# A helical minibinder on a DUF2147 surface

The site on this DUF2147 domain-containing protein from Alphaproteobacteria posed a problem of mixed chemistry. Its strands and loops placed aromatic and aliphatic groups among hydroxyls, charges and glycines. A binder had to cover the nonpolar parts while compensating any polar groups it shielded from water.

Target sequence: MRALLLAAFVFGLPSISHAQSSPLGLWLAESGKAAVEITECGAAGLCGKIAWLKEPLDESGKPRLDKNNPAAELKSQKLCGLLMVGNFKPAGKPNEWDGGFIYNPEDGKTYSSEMELKSPDVLGVRGYVGIPLFGKSQTWTRLPNEHQRCKV

Starting 94-residue minibinder: DEEEEEEKVFAEAKEFMKMAKDLIKEIKKEGGDEENLLELQMLHHYLNILENFEEEIKKKGIDDEQTKKEVRKFMRQMAEMIEERKEKRRKKKQ

This is the structural model for those sequences.
């Protein structure tokens, strides 16, 4: 009889709900221009790389580069695959991370950052210059894992 | 009093930037494995944050208690990050 399998199934699989409280995965940034895939980066905490761009190619039909980066040796990085967020550590409250950064390739500036998983599919991302007083918040929306990724 | 707090904050920020620049130089000498590339990117973002912070404090100052509290928190976070990077470098070389 399959009763032991049903009992094991009932007791063994509530772990599927772990995805509801996880910041990991693919997120559409508020502008709709980029999606960021957040992963665990070991001792560097949570980090995220650009996994999709609405406009991945420049005017010449070539991959967009990180041309506004203030570090000369990094200007030739492609935007696809670019490390955009990182160093997020648990903030001592559930669903909150702080101590991180967010990089904006449009202005070449890196901001201090905090994030909050507001619901399974809604991630609040706050960026600020040094201190939160002058910060701005964005809302990122979860995308399905099957969403298209950068090809270039 | 408030001018003295700003001078201390600027001095600490400049010290942290120098330490990050020194680590960047060390990593560049070792060549480009994936771990070193990630570390280099992290340190450049750290420099970028500190430079932006200096610009904002010059513009706005540190003039109330809530701002002072947040600046002290920021400086602690920067100190912890740079020490964590230095310790990682020491262990890699052992």
């Amino acid at each position: 009889m399959r009763a032991l399998l049903l009992a094991a199934f009932v007791f063994g699989l509530p772990s599927i709900s772990h995805a509801q409280s996880s910041p990991l995965g693919l997120w559409l940034a508020e502008s709709g221009k980029a999606a960021v895939e957040i992963t665990e980066c070991g001792a560097a905490g949570l980090c995220g790389k650009i996994a999709w761009l609405k406009e991945p190619l420049d005017e010449s039909g070539k991959p967009r580069l990180d041309k506004n980066n203030p570090a000369a040796e990094l200007k030739s990085q492609k935007l696809c695959g670019l490390l955009m967020v990182g160093n997020f550590k648990p903030a001592g409250k559930p669903n909150e991370w702080d101590g991180g950064f967010i990089y904006n390739p449009e202005d070449g500036k890196t901001y201090s950052s905090e994030m909050e998983l507001k619901s399974p599919d809604v991630l609040g991302v706050r960026g600020y210059v040094g201190i939160p007083l002058f910060g701005k918040s964005q809302t990122w929306t979860r995308l399905p894992n099957e969403h298209q990724r950068c090809k270039v | 009093d408030e001018e003295e707090e700003e001078e201390k904050v600027f001095a600490e920020a400049k010290e942290f930037m120098k330490m990050a620049k020194d680590l960047i130089k060390e990593i560049k000498k070792e060549g480009g494995d994936e771990e070193n590339l990630l570390e280099l990117q992290m340190l450049h973002h750290y420099l970028n944050i500190l430079e932006n912070f200096e610009e904002e404090i010059k513009k706005k100052g540190i003039d109330d208690e809530q701002t002072k509290k947040e600046v002290r928190k920021f400086m602690r976070q920067m100190a912890e990050m740079i020490e964590e990077r230095k310790e990682k470098r020491r262990k890699k070389k052992q």

All structures and binding effects described here were computed, and none was measured. A script chose the edits, and each candidate was compared with the template, the best design so far. Edits always refer to the binder, and target residues are labelled as such.

## Helices 2 and 3 against the strands

The first candidate carried K28→H, I49→W and N52→A, with the predicted consequence of preserved binding. In helix 2, W49 spread over target G100 and F101 and hydrogen-bonded to target S112, but A52 lost a bond to the target T110 backbone. In helix 1, a salt bridge to target E73 became a hydrogen bond. Gains and losses may have cancelled, and the template stayed.

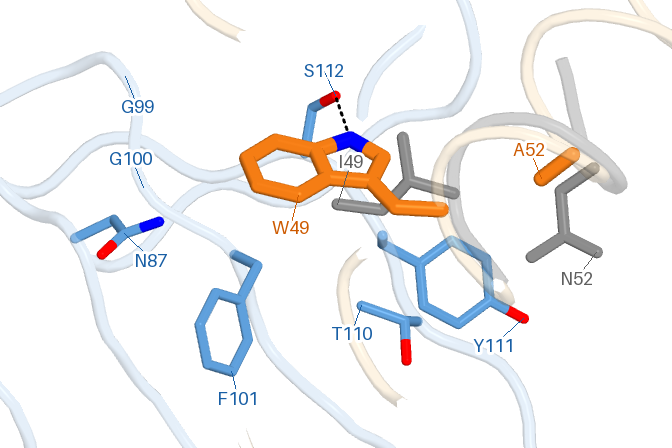
I49→W and N52→A near target F101, T110 and S112, with old side chains gray, new ones orange and target residues blue. Dashes in these pictures mark polar contacts in a single prediction; a bond that most other predictions lack is treated as absent in the text.

With F74→H alone, the modelled interface was likely worse than the template's. This helix 3 phenylalanine had only grazed target S112 and G130. The histidine found no steady partner, and binder E70 lost its packing on target P132.

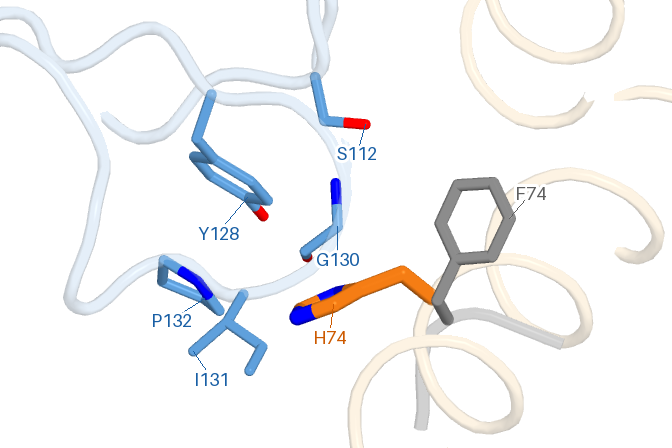
F74→H near target S112, Y128 and G130.

H45→F, N52→D, E56→K and R85→W gave what was probably a far worse binder in the prediction. F45 still packed on target F101 and Y103 but could not reproduce the histidine's hydrogen bond to target T110. D52 lost its backbone bond to the same threonine, and binder N48 lost contacts nearby. Dismantling this polar cluster plausibly contributed, although no edit was isolated.

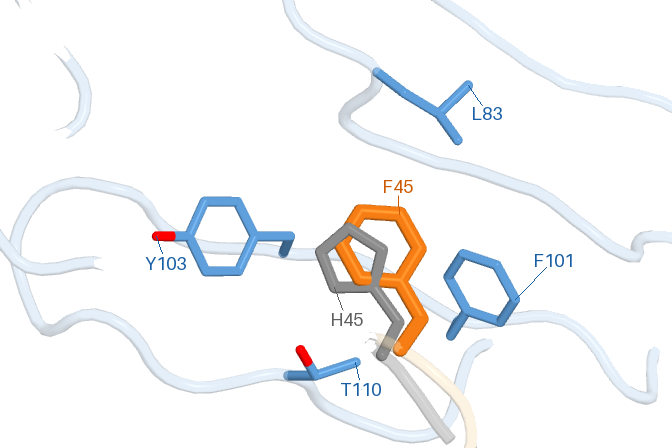
H45→F among target L83, F101, Y103 and T110.

The computed consequence of H45→A, E70→R and F74→M was weakened binding. R70 formed a salt bridge with target E114, but the small A45 retained only target F101, and M74 had no lasting contact. As before, removing H45 coincided with lost hydrogen bonding to target T110.

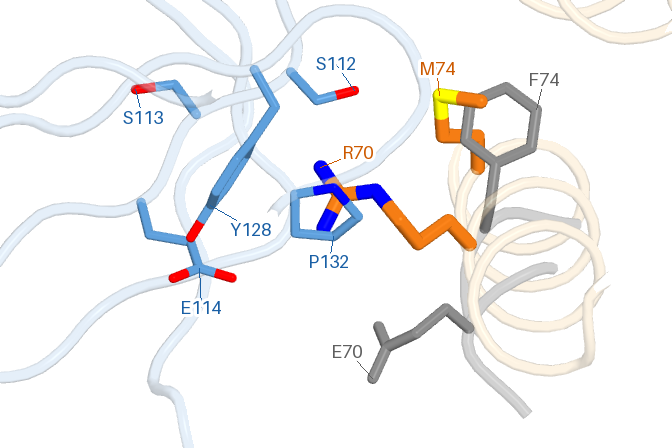
E70→R and F74→M near target S112, E114 and Y128, with the old binder laid onto the new pose.

F53→Q produced a predicted interface likely inferior to the template's. Glutamine, late in helix 2, bonded to target S112 but gave up the ring's packing on target G130. Glycine leaves backbone exposed for a flat ring to cover, and one hydrogen bond apparently did not repay that loss.

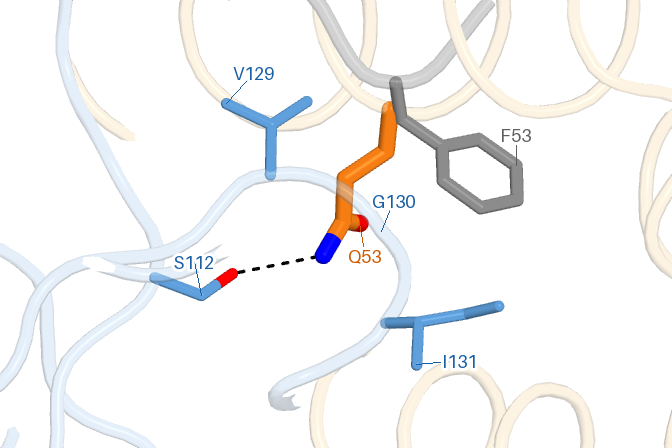
F53→Q beside target S112 and G130.

## The margins of the sheet

N52→P was probably neutral for modelled binding, and was not retained. Proline lost the bond to the target T110 backbone, and N48 lost contacts too, while binder K73 gained a salt bridge to target E114. Since proline also tends to strain helices, the contacts did not fully explain this tolerance.

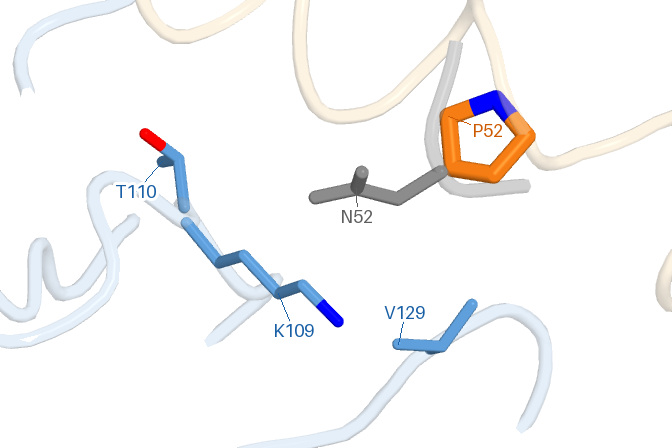
N52→P near target K109, T110 and V129.

Together, E12→Q, E56→V, K68→R and F74→H weakened predicted binding. Positions 12 and 68 made no steady target contact. H74 now bonded to target S112, but V56 scarcely reached target V129, and E70 exchanged its packing on target I131 and P132 for contacts with target Y128. Reduced coverage of that loop may have outweighed the new bonds.

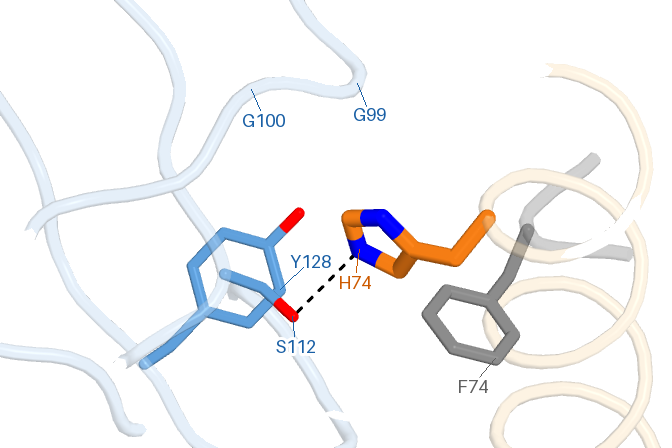
F74→H near target G99 and S112, with the old binder laid onto the new pose.

For K28→Q, I49→Y and Q77→L, the computed interface was likely poorer than the template's. Y49 bonded to target S112, but neutral Q28 gave up the salt bridge to target E73, and L77 only brushed the surface. Hydrogen bonds from binder Q41 and N48 also disappeared, so the loss seemed distributed.

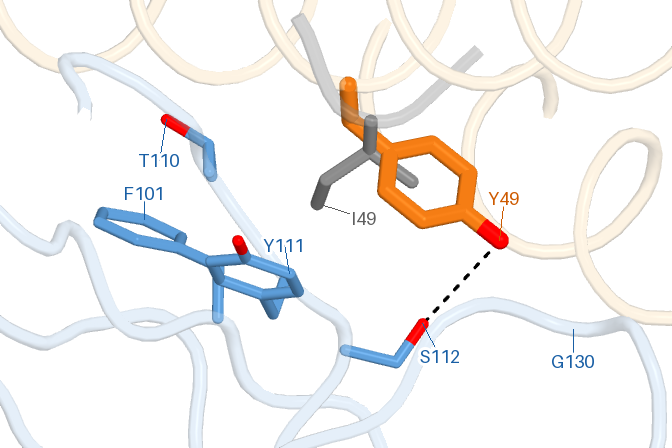
I49→Y near target T110, Y111 and S112.

L38→F, K60→V and F74→L probably made a worse binder, by prediction. F38, early in helix 2, extended its packing from target L83 to target A44 and C47. However, V60 no longer reached target F134, and L74 made little contact. Added hydrophobic bulk at one end did not rescue the combination.

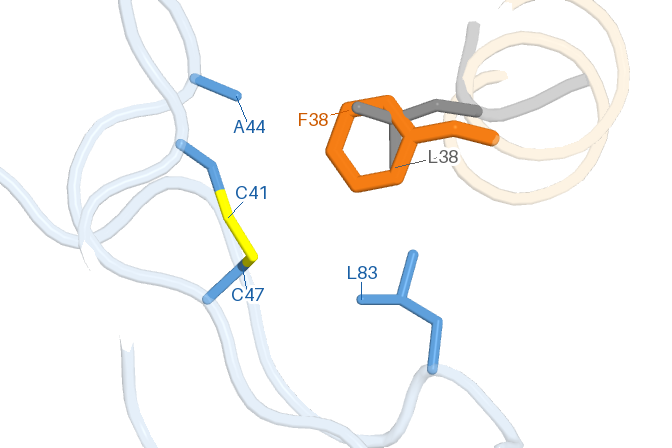
L38→F beside target A44, C47 and L83.

## The aromatic centre and its rim

The predicted consequence of A11→K, Y46→F and F53→Y was strengthened binding. The pose shifted, and F46 packed on target N87 and F101, where tyrosine had made no steady contact. Y53 kept a ring on target G130 while bonding to that residue's backbone and to target S112, combining what phenylalanine and glutamine had offered separately. K11 stayed clear of the target. Both aromatic edits were plausible contributors, and all three edits entered the template.

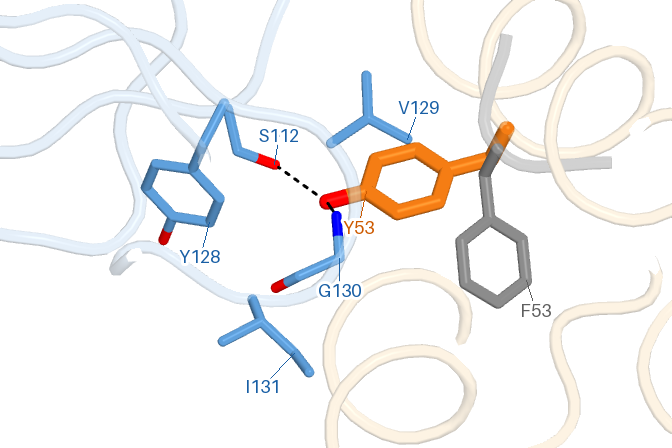
F53→Y beside target S112, V129 and G130.

With E34→N, F46→W, E55→Q and K73→E, the modelled interface was likely far worse than the new template's. The larger W46 kept target N87 but lost target F101, and Q55 surrendered a salt bridge to target K109. Neither N34 nor binder E73 made steady contact, though the latter reversed a charge near the acidic target D98, a possible further cost.

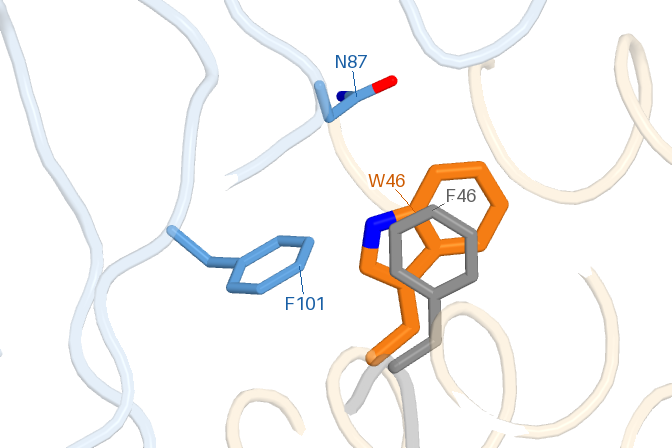
F46→W beside target N87 and F101.

A13→L, L38→T, Q77→G and M81→A yielded a probably better binder in the computation. T38 added a hydrogen bond to target K49 while still packing on target L83. In helix 3, G77 bonded to target K89 through its backbone, and A81 settled against target A44, whereas L13 made no contact. Smaller side chains may have allowed a closer approach. All four edits were carried forward.

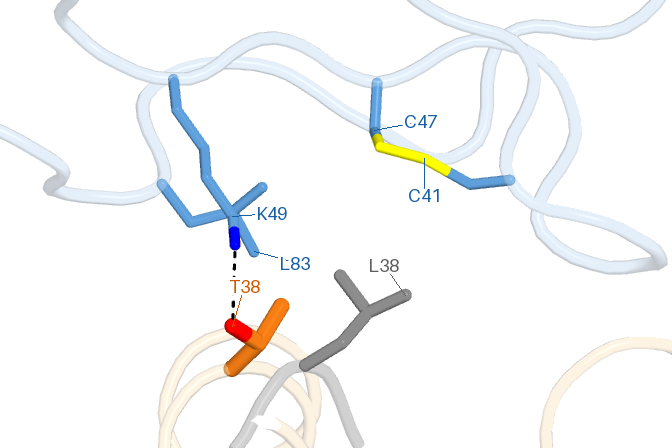
L38→T near target K49 and L83.

## Helix 3 and the adjoining end of helix 2

Q66→W, K73→H and G77→T had the computed consequence of weakened binding. W66 added packing on target P132, and T77 bonded to target N87. Against this, H73 reduced a salt bridge with target D98 to a hydrogen bond, and E56 and E70 lost loop contacts. A mostly neutral histidine may have suited the carboxylate less well than lysine.

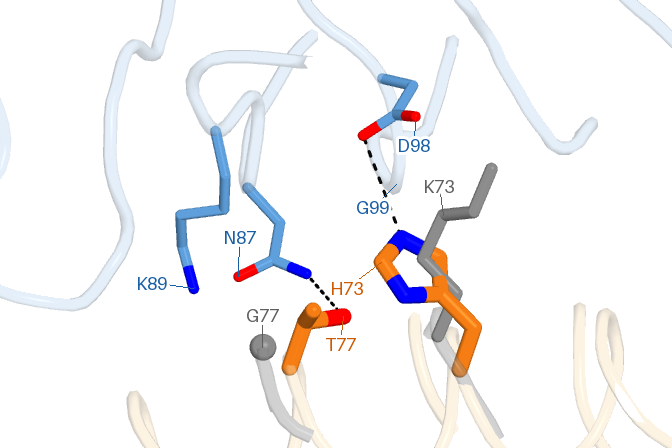
G77→T and K73→H near target N87, K89 and D98.

I24→T, E56→D and E80→D gave a predicted interface likely below the template's. D80, one methylene shorter, lost the salt bridge to target K89. D56 moved from target V129 to target I131, Y53 lost its bond to target S112, and T24 lost a marginal contact. Preserving charge apparently could not substitute for reach.

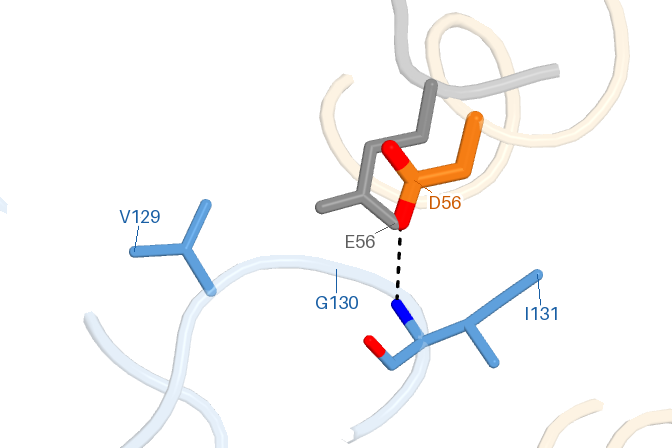
E56→D near target V129, G130 and I131.

E56→M, F74→I and G77→D were predicted to make a probably far worse binder. M56 packed on target G130, while I74 found no partner. D77 bonded to target N87, but both its backbone bond and E80's salt bridge to target K89 were lost. Disrupting the hold on that lysine was a plausible cause, though not an isolated one.

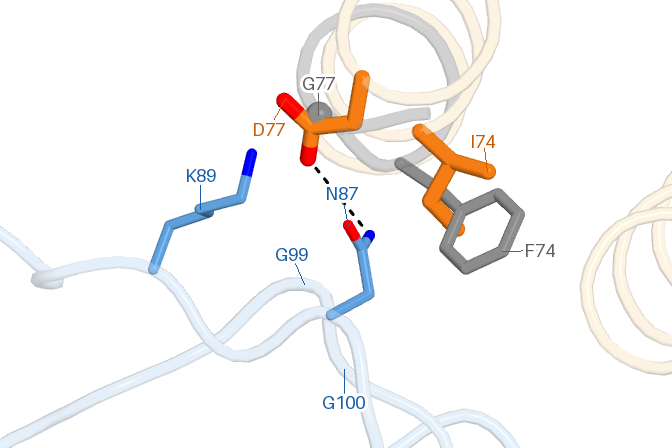
G77→D and F74→I near target N87, K89 and G99.

F74→H, again alone, strengthened predicted binding. Where phenylalanine had only skimmed target N87 and G99, histidine packed on target G99 and S112 and hydrogen-bonded to both, reaching the glycine through its backbone. This edit had been unfavourable on the starting design, and the intervening edits presumably positioned the imidazole to satisfy both partners. H74 joined the template.

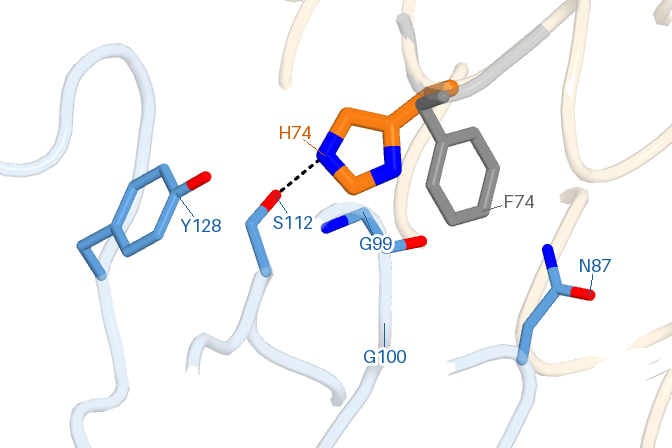
F74→H beside target G99, G100 and S112.

With N52→I, K60→S, Q66→R and E70→D, the computed interface was likely worse than the template's. I52 lost the bond to the target T110 backbone, a loss tolerated in earlier candidates, and position 60 remained out of contact. D70 escaped a close like charge at target E114, but both it and R66 left target I131. Uncovering that isoleucine may have mattered more.

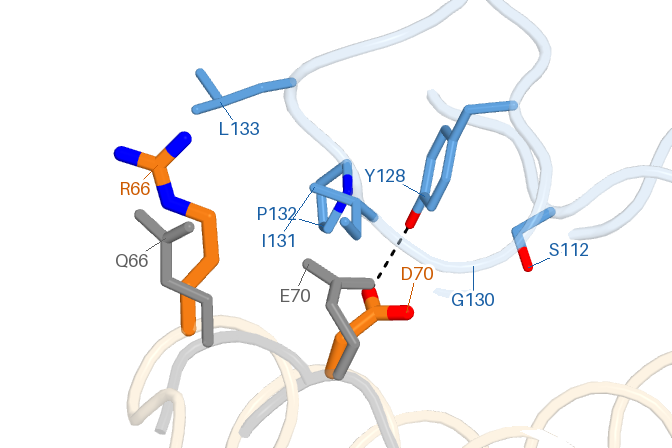
E70→D and Q66→R near target Y128, I131, P132 and L133.

I49→V was probably a neutral change in the prediction, and the template stood. Valine only lightly touched target F101, T110 and Y111, on which isoleucine had packed, suggesting that close packing here was not essential.

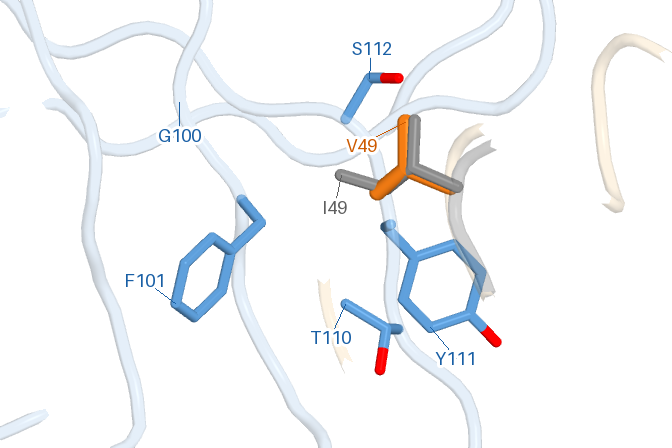
I49→V near target F101, T110 and Y111.

## The whole interface

The best design carried A11→K, A13→L, L38→T, Y46→F, F53→Y, F74→H, Q77→G and M81→A. Its interface was confidently modelled, and its predicted binding was far better than the starting design's.

Final sequence: DEEEEEEKVFKELKEFMKMAKDLIKEIKKEGGDEENLTELQMLHHFLNILENYEEEIKKKGIDDEQTKKEVRKHMRGMAEAIEERKEKRRKKKQ

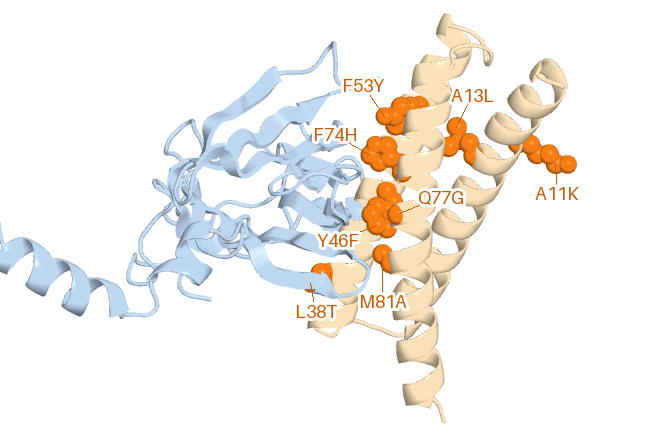
The final complex, with the target pale blue, the binder pale orange and side chains differing from the start as orange spheres.

The predictions favoured rings that both packed and hydrogen-bonded: H45 at target F101 and T110, Y53 at target S112 and G130, and, in the later pose, H74 at target G99 and S112. They also favoured F46 against target F101 and small residues at binder positions 38, 77 and 81, although these arrived only in combinations. Around the rim, the preferred design paired K28, K73 and E80 with target E73, D98 and K89, and covered target I131 with Q66 and E70.

Binder positions 49 and 52 appeared more tolerant. The predictions disfavoured candidates that replaced H45, removed the ring at 53, enlarged F46 or G77, uncovered target I131, or gave up rim salt bridges. An added hydrogen bond was seldom enough when existing packing or charge pairing was lost with it.